# Substitutions in a nanobody against an anti-sigma factor antagonist

The surface covered by this nanobody spanned helices, strands and connecting loops, with a mixture of hydrophobic and polar side chains. It belonged to an anti-sigma factor antagonist from Cyanophyceae, possibly a single domain of that protein. All structures and binding outcomes below came from a structure prediction model, and none were measured.

Target sequence: MQVFSLPHQVEVVQLSGHLNAAHADAFRDQLIAAVSSGESTALLLDMSQVESMDSAGLMVLVSALSLAQSLNRPLNLCSVSAPVRIILELTQLDRLFPIFKDRAACETAQV

Starting nanobody: DVQLVESGGGLVQPGGSLRLSCAASGDISGISYRGWYRQAPGKQRELVATITIFDYTDYADSVKGRFTISRDNAKNTVYLQMNSLRPEDTAVYYCNAKRQVNAGPIESYWGQGTLVTVSS

In silico complex, binder last:
Amino acid sequence: MQVFSLPHQVEVVQLSGHLNAAHADAFRDQLIAAVSSGESTALLLDMSQVESMDSAGLMVLVSALSLAQSLNRPLNLCSVSAPVRIILELTQLDRLFPIFKDRAACETAQV
Amino acid sequence: DVQLVESGGGLVQPGGSLRLSCAASGDISGISYRGWYRQAPGKQRELVATITIFDYTDYADSVKGRFTISRDNAKNTVYLQMNSLRPEDTAVYYCNAKRQVNAGPIESYWGQGTLVTVSS
């Protein structure tokens, strides 16, 4: 009797650089592709290399969250820098995005 | 929990208008998706319109230009303005909200539905 293997629980997307109006189109395309990949497994946005974020980047991020929710796909963040975290807290969007310390914390929390 | 209450359904003639409301209450943290769905007799439930917390909207092709989704943040209420109604718009309309808390599965909340009948 073979042991049933569980599917991959977390799909990771590495974001980097400045998530701002100048880069919003590329950012949006990356997130739409990742969210729409056809898997229902959780998606984890690793933000360890994200240097800054403005309102345009934030709107793309929220739109990706809404798309993921429409596809019943959990979307999580990890490794959010202090400057970015302050932006999320000031806009109260930290209540919308599950934020983990790092990739390992998110993978451990998966059920 | 999140509770959703729809209102505004009814009987209307073709070409008429209705405005649906969906009030949300309870713990609404983590919700970034609000939407309207409909289910006609004998058909599967289908998406009608969605709105984000930044008021980005999207619509099913069959309703574009006739329906408008909007929200009132102070009242935690989402609206669906339905203009130029057609008999094929007859359905039970449901509002939906989805929440993710931590890494758990997506939680989905539905209202009880409000019937819209478009008939001459």

Residues are numbered sequentially along each chain, without an antibody numbering scheme. Each mutant was made from, and compared with, the working design, meaning the best one so far. At first this was the starting nanobody, which the model could not place reliably on the target.

## I106T

I106T, in CDR3, ranked lower than the start. Neither isoleucine nor the smaller, polar threonine gave a dependable pose, so contacts could not explain the difference.

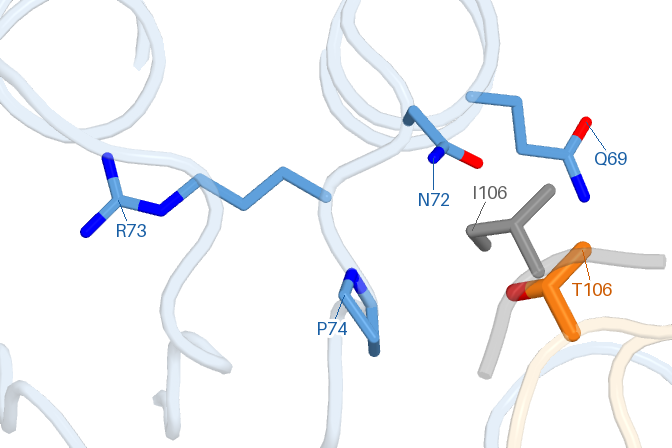
I106T near target Q69, N72, R73 and P74, with the old side chain gray, the new one orange and target residues blue. These views use one predicted model apiece and draw its polar contacts as dashes; a bond that most other predictions lack is treated as absent in the text.

## I53G + N102S

Predicted binding was reduced by I53G + N102S. The pair removed a hydrophobic side chain from CDR2 and shortened a polar one in CDR3, but placement remained uncertain and neither could be singled out.

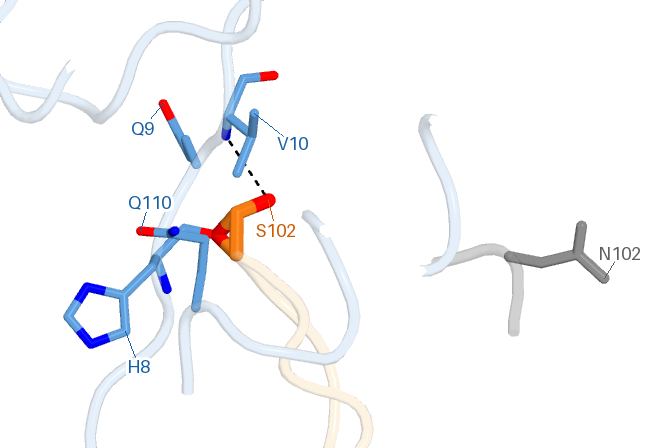
N102S near target H8, Q9, V10 and Q110, with the old binder laid onto the new pose.

## G104K

G104K made the nanobody less likely to bind, by the model. A long, positive side chain replaced a flexible CDR3 glycine, again without a trustworthy complex to interpret.

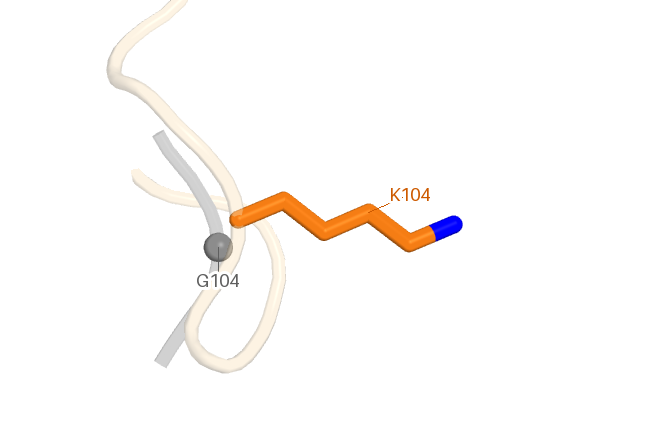
G104K, with no target residue close enough to be drawn.

## P105A

P105A greatly improved predicted binding and became the working design. The nanobody now had a defined pose, yet A105 in CDR3 only grazed target P74, too little to explain the gain. Proline's ring restricts the backbone, so its removal probably let the loop adopt a shape that suited the target.

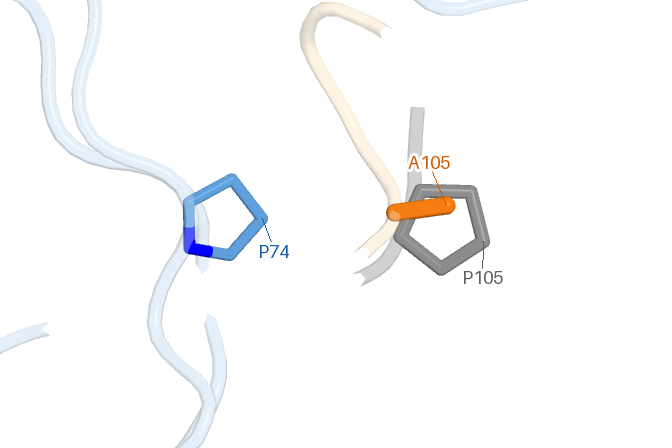
P105A beside target P74.

## K98A + G104S

The CDR3 mutant K98A + G104S ranked lower. Binder K98 had hydrogen-bonded to target N72 and the backbone of Q69, whereas alanine merely rested against Q69. S104, like glycine, only brushed the target.

Elsewhere, binder Y56 lost target V62 and S66, and F54 exchanged L96 for M59. New contacts from binder Q100 to target L75 and from A103 to target Q110 evidently did not compensate. Losing lysine's hydrogen bonds was a plausible cause, though not an isolated one.

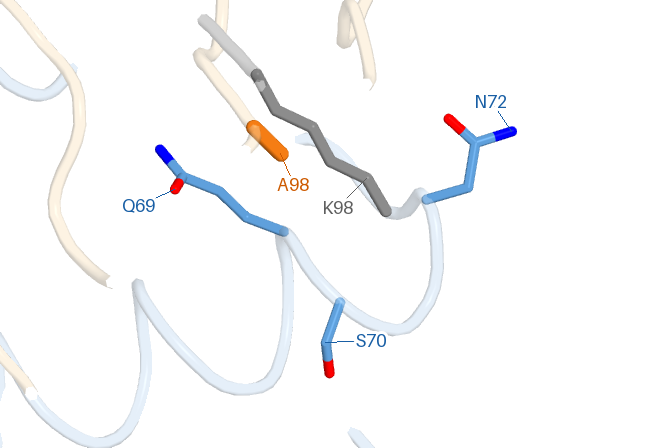
K98A with target Q69, S70 and N72.

## S32K + Y33N

With S32K + Y33N in CDR1, predicted binding fell sharply and the pose became unreliable. Binder S32 had hydrogen-bonded to target Q69 and touched L96, while the Y33 ring lay against Q69 and S70. Lysine may have crowded the first site, and asparagine offered less surface at the second. Either could have been responsible.

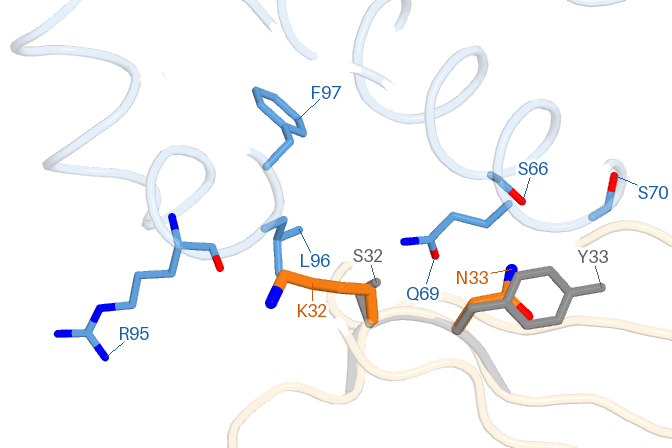
S32K + Y33N laid onto the earlier design's pose, near target S66, Q69, S70 and L96.

## F54Y

F54Y ranked far lower. In CDR2, phenylalanine had nestled among target V62, L93 and L96, but with tyrosine the model no longer settled on a pose. The only addition was a hydroxyl, which probably lacked room or a hydrogen-bond partner in this hydrophobic patch.

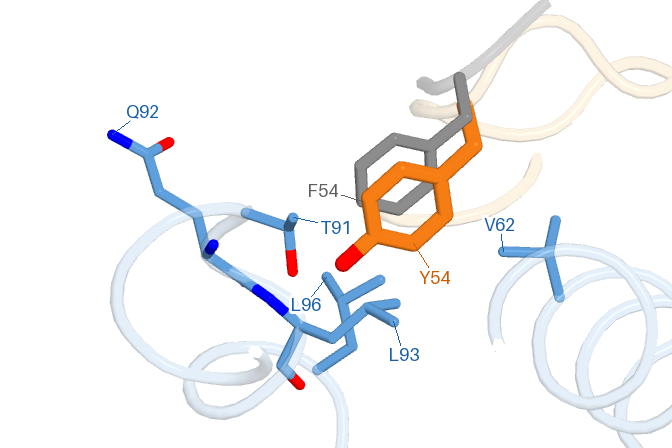
F54Y laid onto the earlier design's pose, among target V62, T91, L93 and L96.

## G104D

By the model, G104D was much less likely to bind, and its placement was uncertain. Glycine had made only glancing contact with target P74 and Q110, so lost packing explained little. Aspartate may have brought a charge where nothing could satisfy it.

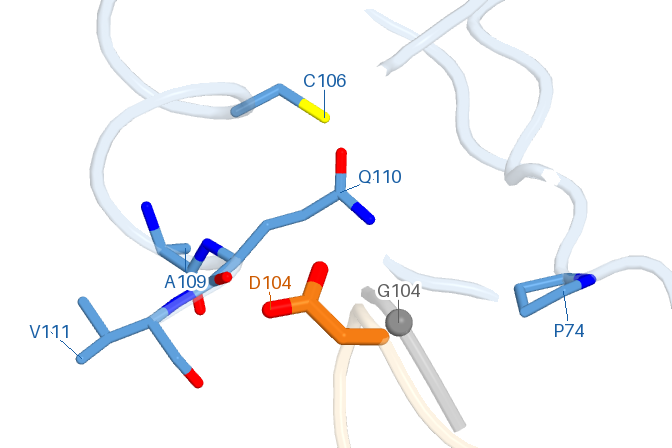
G104D laid onto the earlier design's pose, near target P74, C106, Q110 and V111.

## N102L + I106N

N102L + I106N strongly reduced predicted binding and left no dependable pose. Binder N102 had only skimmed target P74 and P98, whereas I106 had fitted against Q69, N72, R73 and P74. Making that well-packed position polar was the likelier cause, since even polar target residues offer carbon surfaces for isoleucine to cover. A contribution from L102 could not be excluded.

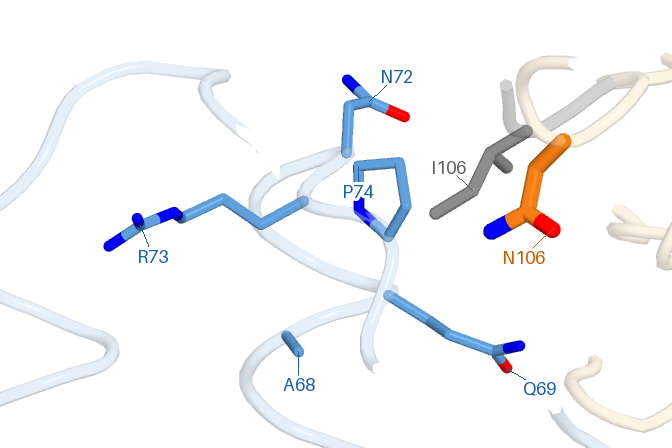
I106N laid onto the earlier design's pose, near target Q69, N72, R73 and P74.

## Y33F + G104Y

Y33F + G104Y ranked higher and was carried forward, together with P105A. F33 kept tyrosine's contacts with target Q69 and S70. Where glycine had scarcely reached the target, Y104 lay against H8, Q9, V10 and A42 and hydrogen-bonded to the backbone of C106. Its own backbone bonded to that of target L6.

Its neighbours also engaged the target's N-terminal segment: binder A105 met S5, binder E107 met M1, and binder I106 formed a backbone-to-backbone hydrogen bond with F4. The pattern suggested that CDR3 paired with this segment like an added strand. The new contacts pointed to G104Y, although neither substitution was tested alone.

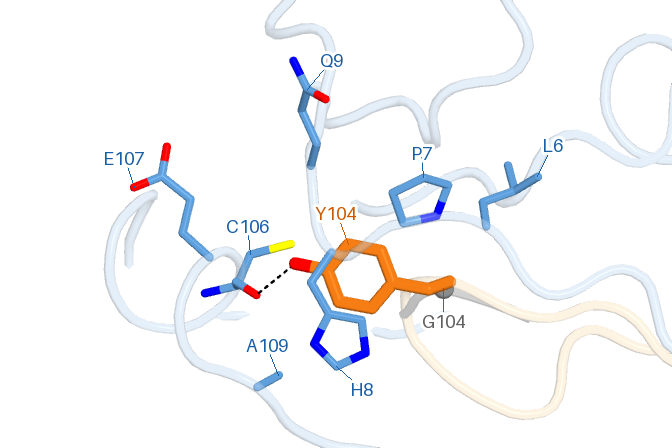
G104Y with target L6, H8, Q9 and C106.

## Y104L + S108L

Predicted binding declined with Y104L + S108L in CDR3. L104 retained the backbone bond to target L6 and touched Q110, but lost tyrosine's other contacts. Binder L108 preserved serine's backbone bond to target Q2 and its contact with F4, adding some packing against Q2. Because these backbone bonds survived, the missing ring and hydroxyl at 104 seemed the likelier explanation.

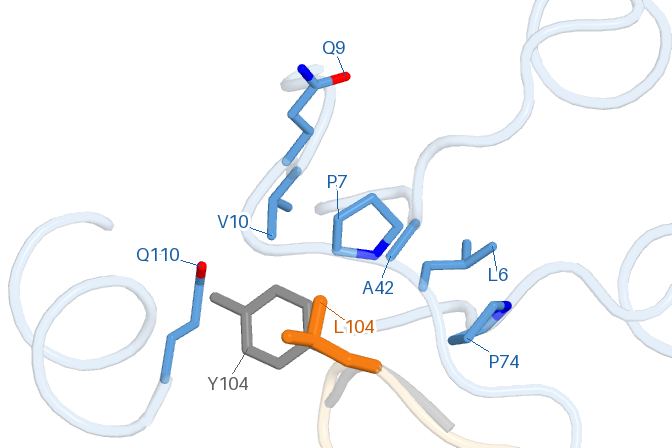
Y104L with target L6, Q9, V10, A42 and Q110.

## K98Q + Y104L

K98Q + Y104L ranked far lower, and the pose shifted. Glutamine only brushed target Q69 and N72, without lysine's hydrogen bonds. L104 touched target Q9 and Q110 but lost both of tyrosine's hydrogen bonds. In CDR1, S32 left target L96 and F33 left Q69 and S70. Weakening two anchors together may have let the whole nanobody slip.

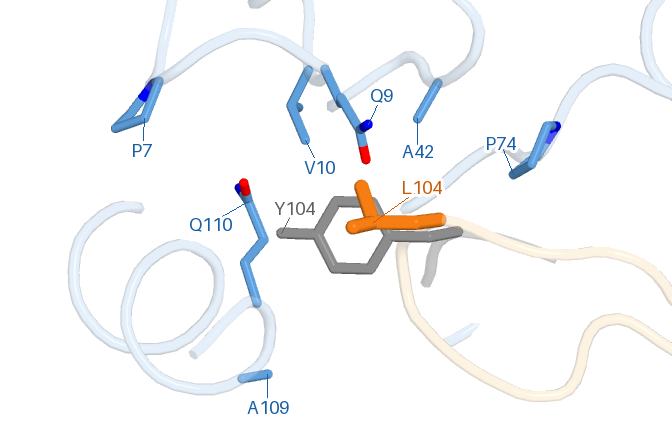
Y104L with target Q9, V10, A42 and Q110.

## A105P

Restoring proline through A105P made the nanobody much less likely to bind, by the model. Alanine's contact with target S5 gave way to a faint one with P74. Neighbouring Y104 also lost target Q9, V10 and its backbone bond to L6, supporting the inference that proline kept CDR3 from lying properly along the target.

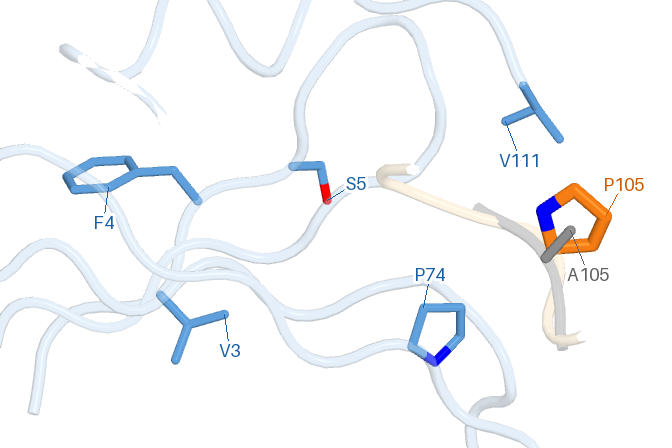
A105P near target F4, S5, P74 and V111.

## K98Y

K98Y caused a large drop in predicted binding, with no reliable placement. Lysine's slender, flexible chain had delivered an amino group to target N72 and the backbone of Q69. A rigid ring probably could not reproduce that geometry. This substitution stood alone, directly supporting the importance of K98 suggested by the alanine and glutamine mutants.

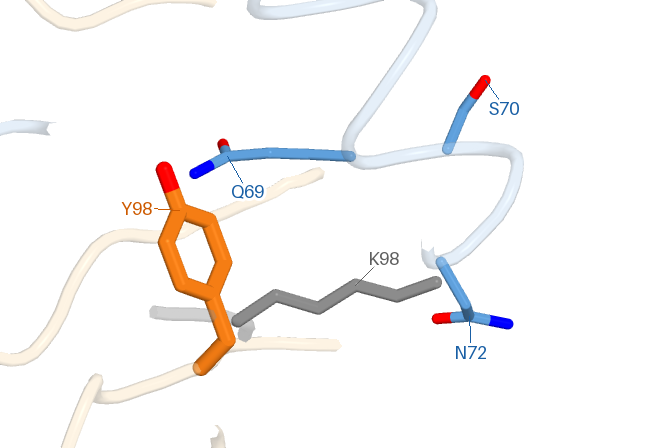
K98Y laid onto the earlier design's pose, near target Q69, S70 and N72.

## T52V

T52V improved predicted binding and joined the working design. In CDR2, threonine had only grazed target V62 and S66, while valine sat against S66. Binder I53 gained contacts with target V62 and L93, and F54 exchanged L93 for L58. Valine resembles threonine with a methyl in place of the hydroxyl, a small change that apparently helped the loop settle onto the hydrophobic patch.

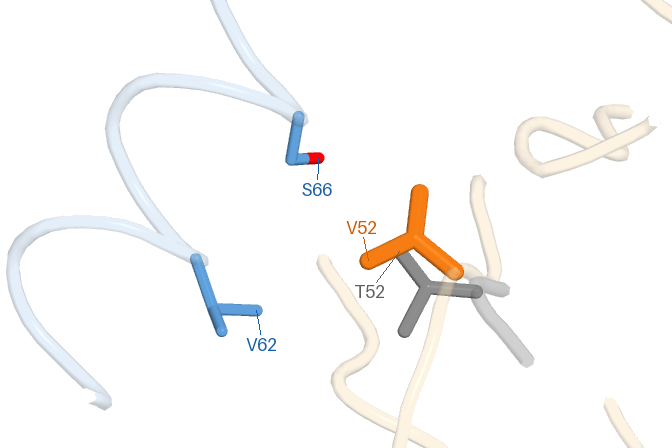
T52V with target V62 and S66.

## T50R

Predicted binding was essentially unchanged by T50R, and it was not kept. This CDR2 threonine had scarcely touched target S66, whereas arginine hydrogen-bonded to it and lay along S66, L67 and S70. However, binder K98 lost a hydrogen bond it had been making to the backbone of target S70. Gains and losses may have cancelled, so a fuller interface did not guarantee a higher rank.

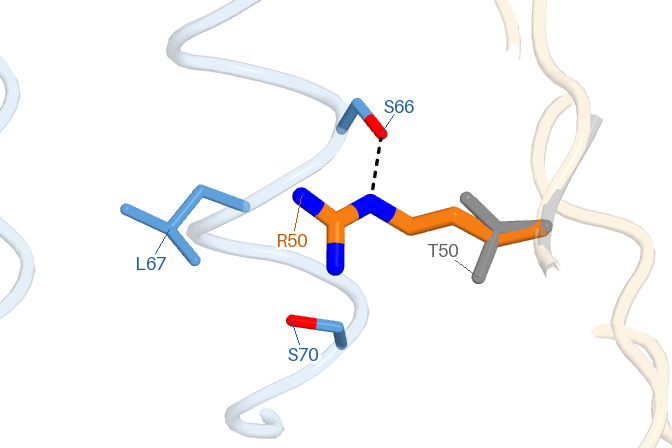
T50R with target S66, L67 and S70.

## F33P

F33P ranked lower. Proline still touched target Q69 but no longer S70, and binder K98 lost its bond to the S70 backbone. The small ring probably covered less of the helix than phenylalanine did.

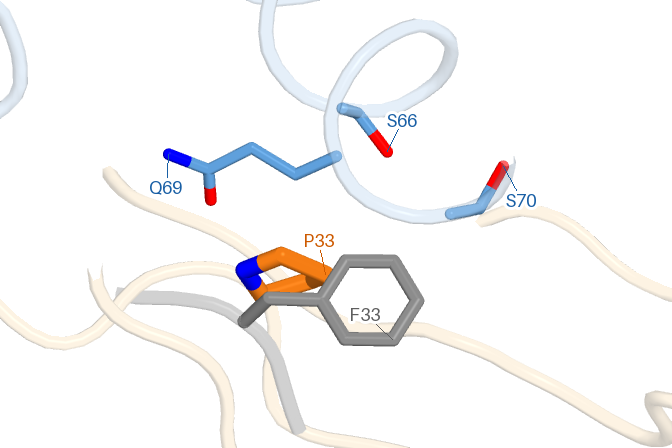
F33P with target S66, Q69 and S70.

## A105P with V52 present

A105P again reduced predicted binding, though less severely than before T52V. Proline gave up target S5 for light contact with P74 and V111. Binder Y104 lost its bond to the backbone of target C106, and K98 its bond to that of S70. As before, the disturbance extended beyond the substituted residue, consistent with a change in loop shape.

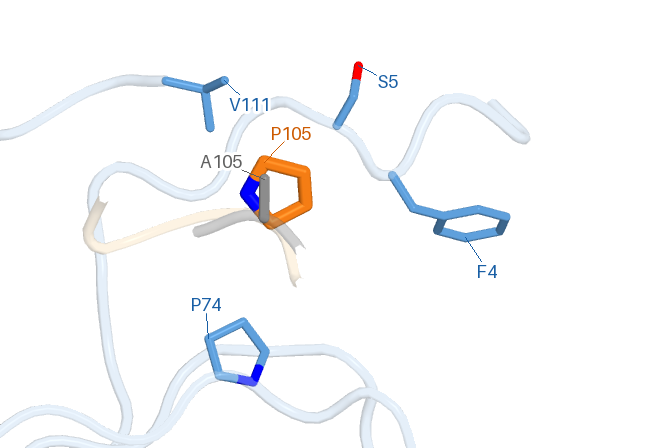
A105P near target F4, S5, P74 and V111.

## F33I

F33I was far less likely to bind, by the model. Isoleucine made no consistent target contact where phenylalanine had covered Q69 and S70. Binder R34 gained hydrogen bonds to target Q69 and the S66 backbone, but S32 lost target L96 and Y56 lost V62 and S63. Hydrophobicity alone was evidently insufficient, and the flat shape of an aromatic ring seemed to matter.

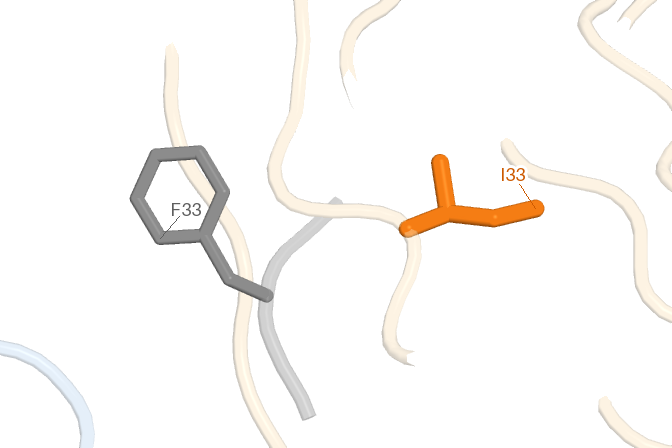
F33I with the old binder laid onto the new pose and no target residue close enough to be drawn.

## The final design

The best design carried Y33F + T52V + G104Y + P105A. It ranked far higher than the start and had a confidently predicted interface.

Final nanobody: DVQLVESGGGLVQPGGSLRLSCAASGDISGISFRGWYRQAPGKQRELVATIVIFDYTDYADSVKGRFTISRDNAKNTVYLQMNSLRPEDTAVYYCNAKRQVNAYAIESYWGQGTLVTVSS

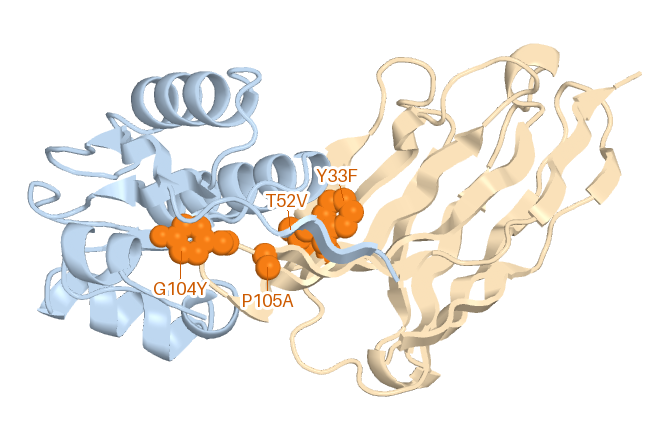
The final complex, with the target pale blue, the binder pale orange and side chains that differ from the start as orange spheres.

## What this target wants from a binder

On the patch formed by target L58, V62, L93 and L96, the predictions favored hydrophobic CDR2 side chains: I53 and F54, supported by V52. Binder Y56 covered nearby target M59, V62, S63 and S66, although it was never substituted.

Around target Q69, S70 and N72, they favored an aromatic ring at binder position 33 and lysine at 98 as a hydrogen-bond donor. The small S32 also bonded to Q69, but was never varied alone.

Along the target's N-terminal segment, they favored a CDR3 able to form backbone hydrogen bonds from positions 104, 106 and 108 to target L6, F4 and Q2. The preferred side chains were tyrosine at 104, alanine at 105 and isoleucine at 106, the last lying against target N72, R73 and P74.

The predictions argued against proline at binder 105, an added hydroxyl at 54, a non-aromatic residue at 33 and replacement of K98. Charged residues at 104 and polar ones at 106 were also disfavored, though some of that evidence came from uncertain poses or paired substitutions.